The target is a DUF2977 domain-containing protein from Clostridium, possibly a single domain of it: MEEFKYKIYIKTDKNNCIIGVESDLTLEDTSGYIQIDEGIGDKYSHAQGNYFPRDKPLRDSQGRCNYKYVNNEVVELTDEEKESLFPIPVQQPTEQQILNAKLLQDNANMQLELEEQKKLNAQILLQIAGGSTNA

The starting design is a 78-residue minibinder: MSSASRRENLREIYKFQKYIKGSLEQIIELLEEMAEAASSGNQARYGQLSYALEDEVDVYEKVVAKFARFLERIAREQ

A model of the two together, with the target as the first chain:
Amino acid sequence: MEEFKYKIYIKTDKNNCIIGVESDLTLEDTSGYIQIDEGIGDKYSHAQGNYFPRDKPLRDSQGRCNYKYVNNEVVELTDEEKESLFPIPVQQPTEQQILNAKLLQDNANMQLELEEQKKLNAQILLQIAGGSTNA
Amino acid sequence: MSSASRRENLREIYKFQKYIKGSLEQIIELLEEMAEAASSGNQARYGQLSYALEDEVDVYEKVVAKFARFLERIAREQ
């Protein structure tokens, strides 16, 4: 009852490389996605960050895909496949991007506080609309 | 609204809010790790973290919009 099962969806490009992974909690529309798994816990609810291992996430340090989906299986790309499919390196972060990351930290903290306020407001609204059993 | 419907709506609200809190905490952690990677000159780690951050922020925004539509729907149904 307090545990939720999540369905896992992937999106692939024209070469079957996996370019996105999400759960049914976060995904707005499953059109163009393939369901590949389901389970309980943060690996599944937070699939975009947790479904693949931390030491080999969806993209490598050059932004190249680490995985493809073929024959109903998730398969790691070889270095030769990566060089063939992604011959031009993705741009590296700049010092400006690093500075911007520090600025975004305060914004994320403020958004966390805002989401707690939304939680409280929704609970109050439901109690008012539904009639309290404590009346 | 029935007692069962109210409990189900509160359960969904809890599910969304738990996820959103976790997502914001992950964004903060990614930004802190990126700052550390930048300070140490670790461009490879910084790049890898930046792709994870893009994914996290994109999904965060989608869930917030999805939650807002859910709240609007239950408010209309009373």

The binder's two helices meet two regions of the target. One is a patch of loops and short structural elements that includes Phe4, Tyr6, Glu22, the stretch from Asp24 to Glu28, His46, Gln48 and Arg59. The other is a long helix running roughly from Gln97 to Ala129, whose Ala101, Ala108, Leu112 and Leu126 face the binder's first helix.

All the structures and binding effects that follow come from computation, and none has been measured. Each step makes one mutation in the reference, the best design so far, which to begin with is the starting design.

Would you keep the binder's Tyr14 to Val mutation or drop it? Drop it; predicted binding suffers. Tyr14, in the first helix, rests against the target's Phe4, while valine makes no lasting contact with the target. The binder's Lys15 also loses the target's Tyr6, although its Lys66 picks up Glu28. The likely trouble is reach: valine is hydrophobic, but too short to meet Phe4 as an aromatic ring can.

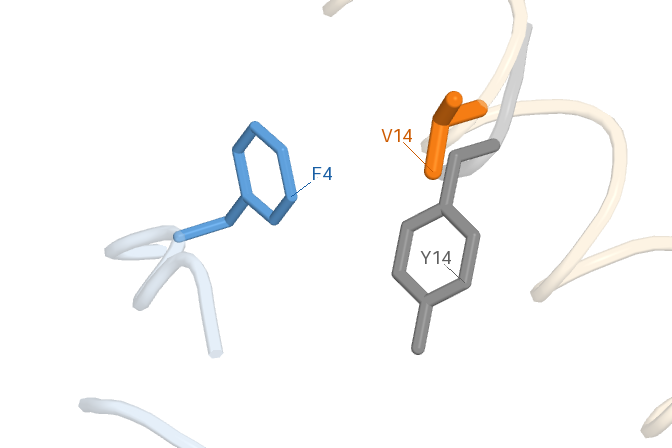
Tyr14 to Val beside the target's Phe4, with the old side chain in gray, the new one in orange and target residues in blue. Dashes in these pictures mark polar contacts in a single prediction; the text follows the consensus of the predictions, so the two can differ.

Does changing the binder's Val64 to Tyr improve recognition of the target? No, predicted recognition worsens. At this position in the second helix, neither residue has a stable contact with the target, and the one change seen is that the binder's Lys15 loses the target's Tyr6. The local contacts do not explain the result, though a bulky ring might disturb the binder's own packing.

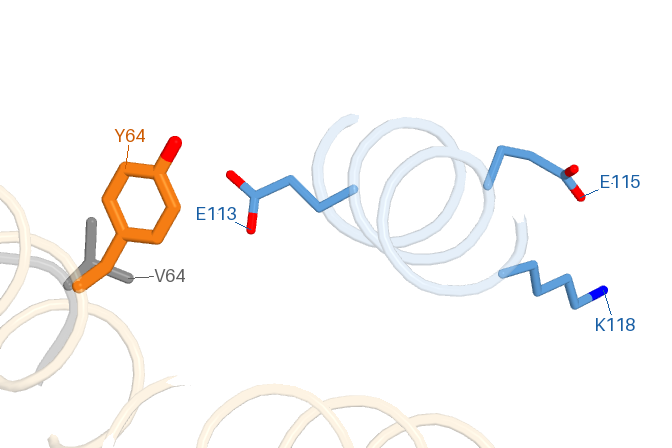
Val64 to Tyr, with the target's Glu113, Glu115 and Lys118.

Is the design a worse binder than the reference after its Gln43 is changed to Phe? No, it is predicted to bind about the same, and the reference stays. Gln43, in the second helix, only grazes the target's Gln92, and phenylalanine finds no regular partner. There seems to be little here to lose, and no surface for a ring to cover.

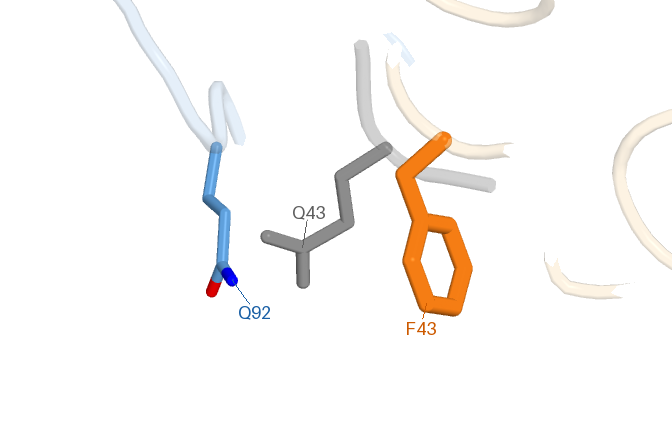
Gln43 to Phe near the target's Gln92.

In the model, does the binder's Val63 to Leu mutation tighten or loosen the complex? It loosens it greatly. Val63 sits in the second helix against the target's Thr26. With leucine, the binder cannot be placed reliably, so there are no new contacts to interpret. Since both residues are hydrophobic, the difficulty is probably shape: leucine is longer and branches farther from the backbone.

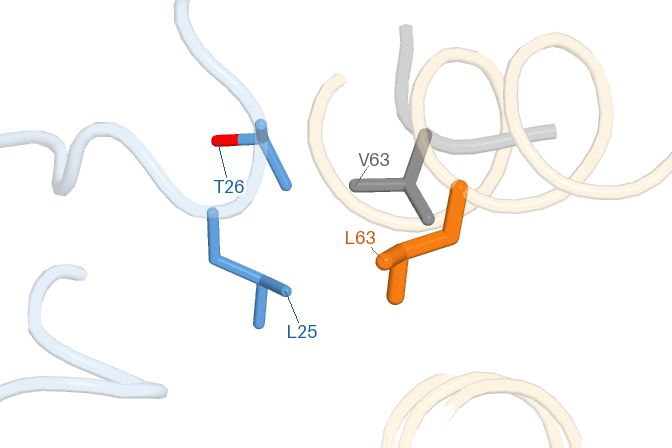
Val63 to Leu, with the target's Leu25 and Thr26.

Does changing the binder's Tyr19 to Leu weaken the interaction? Yes, the predicted interaction is far weaker. From the first helix, Tyr19 lies against the target's Leu25, Thr26, Ser45 and His46 and hydrogen-bonds to Gln48. The leucine variant has no dependable binding arrangement. Leucine offers neither a broad ring nor a hydroxyl, and either loss could matter; this step cannot separate them.

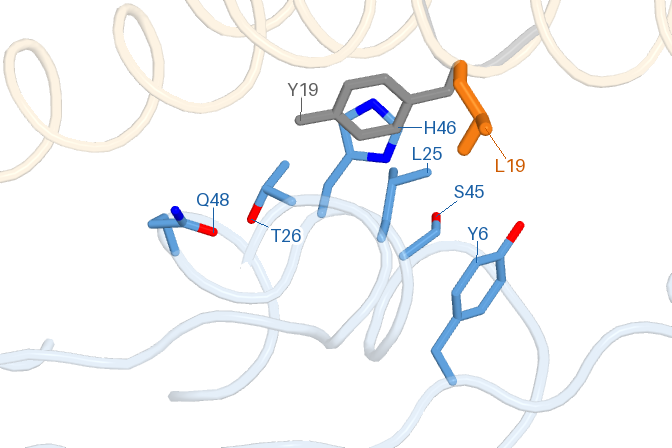
Tyr19 to Leu among the target's Tyr6, Leu25, Thr26, Ser45, His46 and Gln48.

Will the target be bound less tightly after the binder's Lys15 is changed to Ile? Yes, much less tightly, according to the prediction. Lys15, in the first helix, touches the target's Phe4, Tyr6 and Leu25, and with isoleucine the position of the binder becomes uncertain. Those hydrophobic neighbours might seem to invite the swap. But lysine has a long, flexible hydrocarbon stem that can lie along them while its charge stays in water, which a short, branched residue probably cannot imitate.

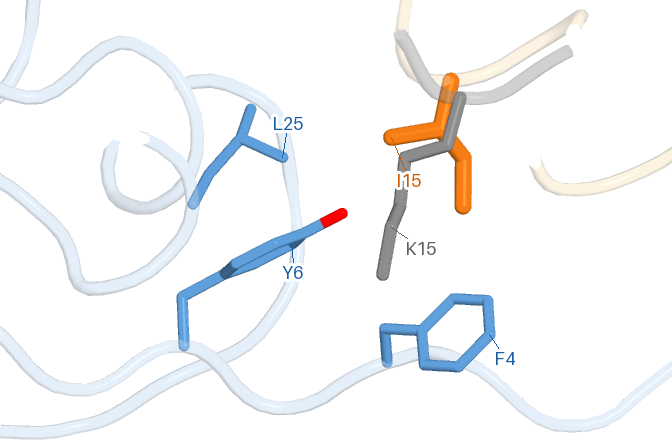
Lys15 to Ile, with the target's Phe4, Tyr6 and Leu25.

Would you keep or drop the binder's Tyr51 to Asn mutation? Drop it; binding is expected to suffer. Tyr51 extends from the second helix across the target's Arg59, Gln62, Gly63 and Val90, and asparagine retains only Arg59. The binder's Tyr14 also comes away from the target's Phe4. A small amide apparently cannot cover the loop surface that the ring spans.

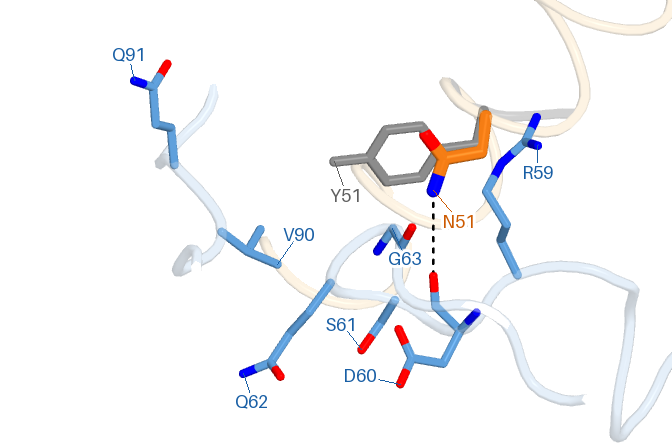
Tyr51 to Asn, with the target's loop from Arg59 to Gly63, Val90 and Gln91.

Is the target recognized better after the binder's Lys66 is changed to Leu? No, modelled recognition is much worse. Lys66, in the second helix, hydrogen-bonds to the target's backbone at Asp24, Leu25 and Leu27. An amino group suits such a loop because it can donate to exposed carbonyl oxygens. Leucine cannot, and simply leans on Thr26 and Glu28.

Elsewhere, the binder's Lys15 and Phe16 lose the target's Tyr6 and Leu25, respectively. Its Asn9 gains Leu126, its Gln43 settles against Gln92, and its Gln26 hydrogen-bonds to Asn50, but these scattered gains apparently do not replace the hold on the loop.

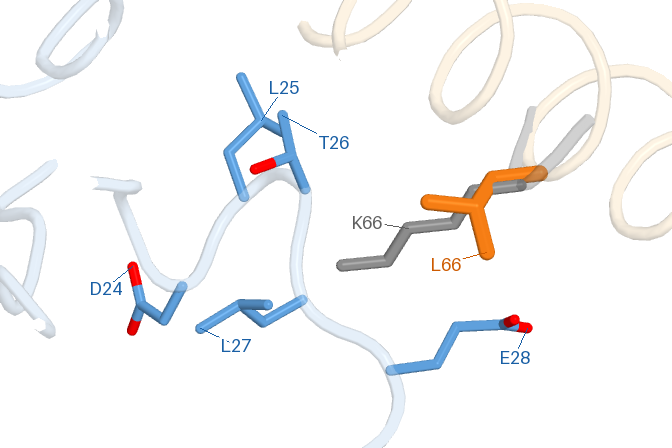
Lys66 to Leu beside the target's loop from Asp24 to Glu28.

With its Val59 changed to His, does the binder do worse than the reference? Yes, it is predicted to bind worse. Val59, in the second helix, fits against the target's Glu22, Thr26 and Gln48. Histidine trades Glu22 for His46, and the binder shifts on the target. New hydrogen bonds run from the binder's Tyr19 to Tyr6 and from its Asp58 to Gln48, but its Tyr14 loses Phe4 and its Lys15 loses Tyr6 and Leu25. The larger, more polar ring probably forces a poorer overall fit.

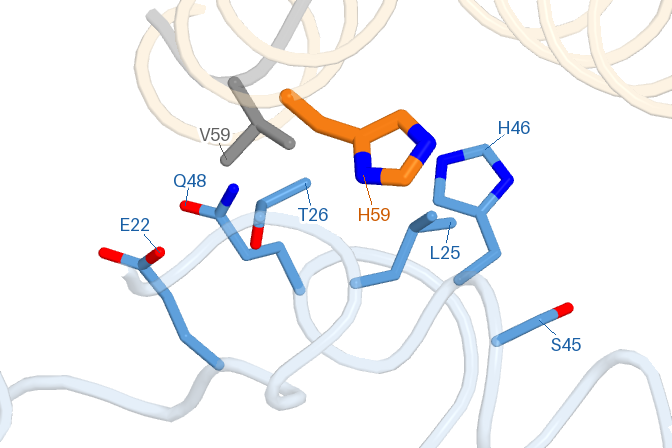
Val59 to His, with the target's Glu22, Leu25, Thr26, Ser45, His46 and Gln48.

Does the binder's Gln43 to Thr mutation tighten or loosen the modelled complex? Neither; it is essentially unchanged, and the mutation is not carried forward. Glutamine brushes the target's Gln92, and threonine just as lightly brushes Gln92 and Pro93. A large aromatic residue and a small polar one have now fared alike, which suggests that this position lies at the fringe of the interface.

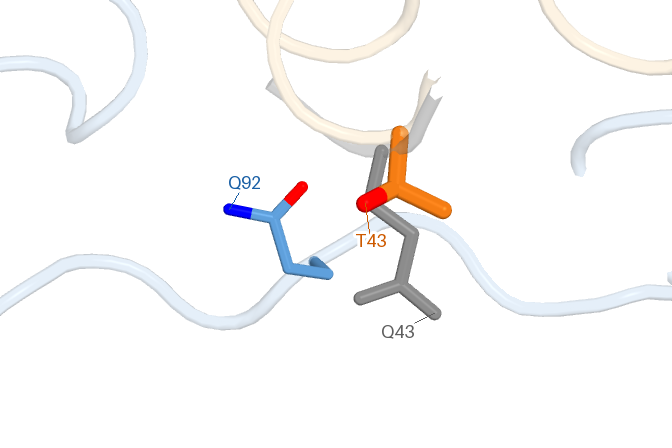
Gln43 to Thr near the target's Gln92.

Is the interaction weakened when the binder's Val63 is changed to Gln? Yes, the computed interaction weakens sharply. Glutamine still touches the target's Thr26, as valine does. However, the binder's Tyr14 loses Phe4 and its Lys15 loses Tyr6 and Leu25, while its Leu71 gains Ala122. As with leucine, a longer side chain may be hard to accommodate, here with the added cost of burying an amide.

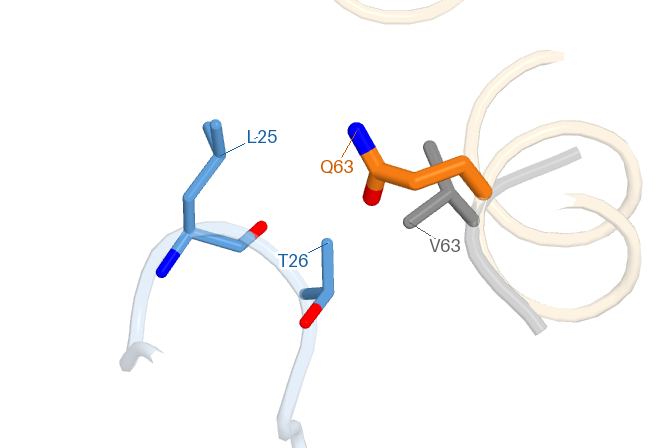
Val63 to Gln, with the target's Leu25 and Thr26.

Will the binder hold the target less tightly after its Lys15 is changed to His? Yes, the expected hold is far looser. Histidine keeps the target's Phe4 and hydrogen-bonds to Tyr6, but no longer reaches Leu25. The binder's Tyr14 loses Phe4, while its Lys66 gains Glu28. Like isoleucine, histidine lacks lysine's length, flexibility and dependable positive charge, and a new hydrogen bond does not seem to compensate.

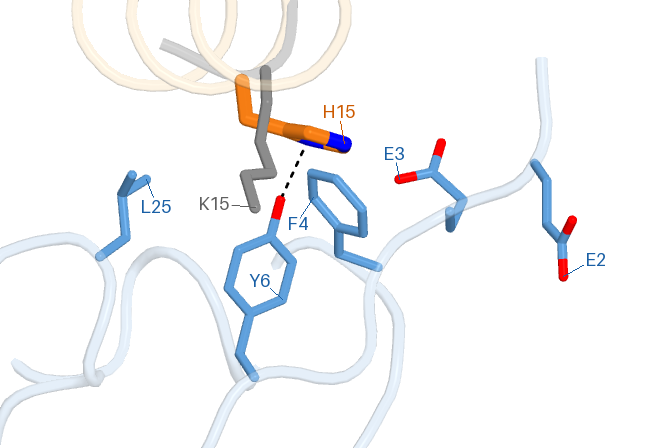
Lys15 to His, with the target's Glu2, Glu3, Phe4, Tyr6 and Leu25.

Should the binder's Val63 to Asp mutation be kept or dropped? Drop it; predicted binding suffers badly. Where valine rests on the target's Thr26, aspartate leaves no trustworthy model of the complex. Burying a negative charge near the acidic Glu22 and Asp24 would be costly. Charge cannot account for leucine and glutamine, though, so the shared inference is that the spot needs something both compact and nonpolar.

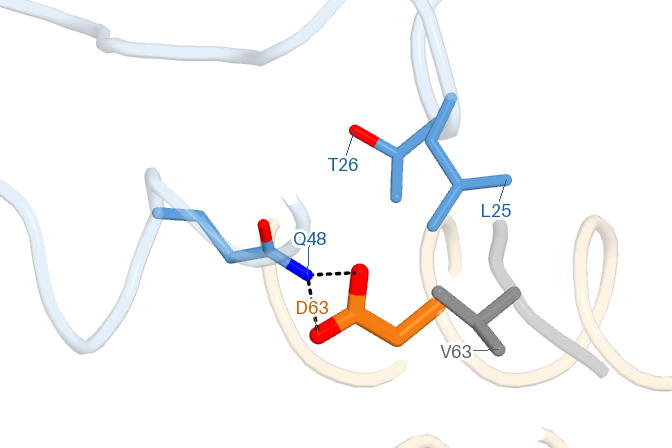
Val63 to Asp, with the target's Leu25, Thr26 and Gln48.

Does changing the binder's Gln26 to Arg improve recognition of the target? Yes, predicted recognition improves, and this variant becomes the reference. Gln26, in the first helix, has no persistent contact with the target, whereas arginine reaches His46. The binder's Leu31 also gains the target's Lys102. Arginine's length and flat guanidinium group suit contact with a histidine ring, which may explain the gain. It also comes close to the target's Arg54, but any repulsion between the like charges appears to be outweighed.

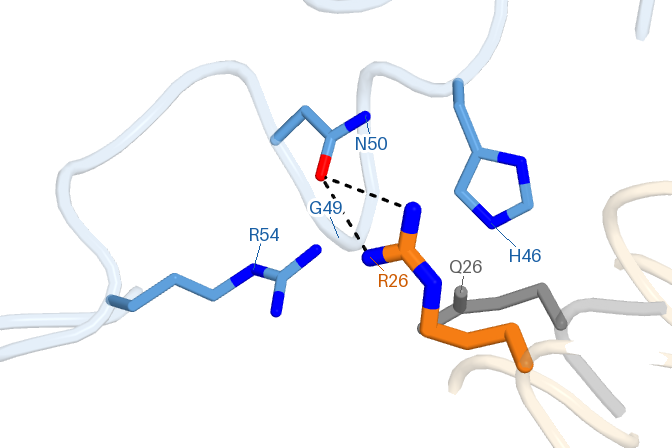
Gln26 to Arg, with the target's His46, Gly49, Asn50 and Arg54.

Is the design a worse binder than the new reference after its Lys15 is changed to Tyr? Yes, it is predicted to bind far worse. Tyrosine gives up the target's Tyr6 and Leu25 to lie along Met1 to Phe4, hydrogen-bonding to the backbone of Met1 and Glu3, and the binder moves. Its Asn9 and Leu10 gain Leu126 and its Arg11 gains Met1, but Arg11 loses a salt bridge to Glu2, Tyr14 loses Phe4 and Phe16 loses Leu25. Isoleucine, histidine and tyrosine all fare poorly, so the position probably needs a slender, flexible chain, and perhaps its charge too.

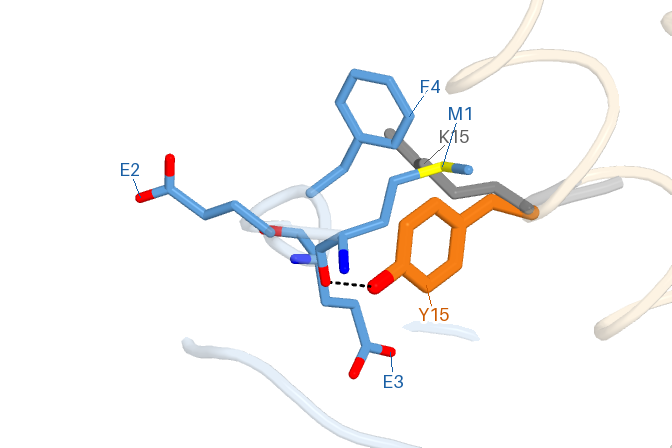
Lys15 to Tyr, with the old binder laid onto the new pose and the target's Met1, Glu2, Glu3 and Phe4 drawn.

In the model, does the binder's Tyr51 to Phe mutation tighten or loosen the complex? It tightens it, and the mutation joins Arg26 in the reference. Before the change, tyrosine touches the target's Arg59, Gln62, Gly63, Val90 and Gln92 and hydrogen-bonds to the backbone of Val90. Phenylalanine gives up that bond but keeps those neighbours, adds Gln91 and Pro93, and hydrogen-bonds to Arg59 through its own backbone.

Farther away, the binder's Arg6, Asn9 and Leu10 gain the target's Leu126, while its Leu24 loses Ala108. Given the result with asparagine, the ring seems to be what counts, and removing the hydroxyl may let it settle more closely between the loops.

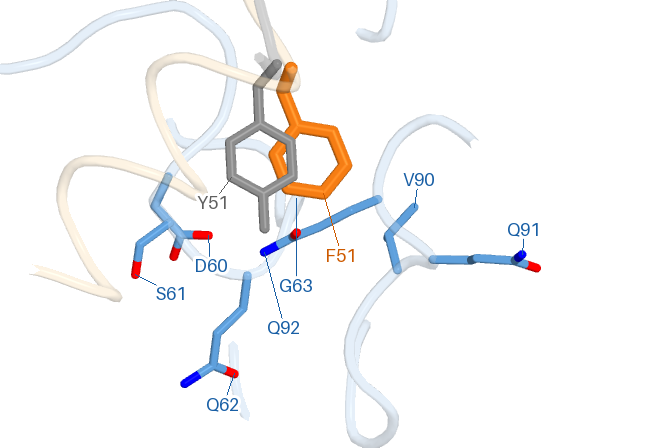
Tyr51 to Phe, with the target's Asp60 to Gly63 and Val90 to Gln92.

The best design overall carries Gln26 to Arg and Tyr51 to Phe. It is predicted to bind far better than the starting design, and its interface is modelled with confidence.

Its sequence is: MSSASRRENLREIYKFQKYIKGSLERIIELLEEMAEAASSGNQARYGQLSFALEDEVDVYEKVVAKFARFLERIAREQ

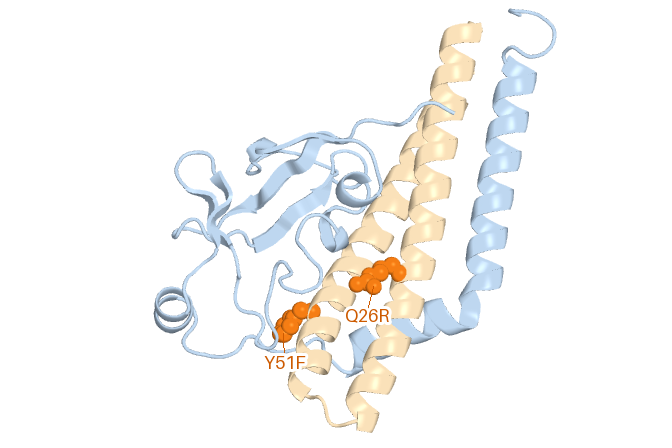
The whole final complex, with the target in pale blue, the binder in pale orange and the side chains that differ from the start as orange spheres.

What, then, does this target want from a binder? The predictions favor a close fit around the target's loop from Asp24 to Glu28. The binder supplies it with small nonpolar valines at positions 59 and 63, Tyr19 for ring contact and a hydrogen bond to Gln48, and Lys66 to bond with the loop's backbone. Next to these, they favor aromatic Tyr14 against the target's Phe4 and long, flexible Lys15 across Phe4, Tyr6 and Leu25.

They also favor a plain aromatic ring at binder position 51, between the target's Arg59 loop and the stretch from Val90 to Pro93, and an arginine at position 26, near the target's His46 and Arg54. The binder's Leu10, Ile13, Leu24, Ile28 and Leu31 line the target's long helix, although no step tests them, and position 43 appears tolerant.

The predictions argue against longer or polar residues in place of the binder's Val59 and Val63, a bulky ring at position 64, the loss of the ring at 14, 19 or 51, and branched or ring-bearing substitutes for Lys15 and Lys66. Extra contacts alone are no sign of progress here, since several variants that gain them lose others around the target's Phe4, Tyr6 and Leu25 and are predicted to bind worse.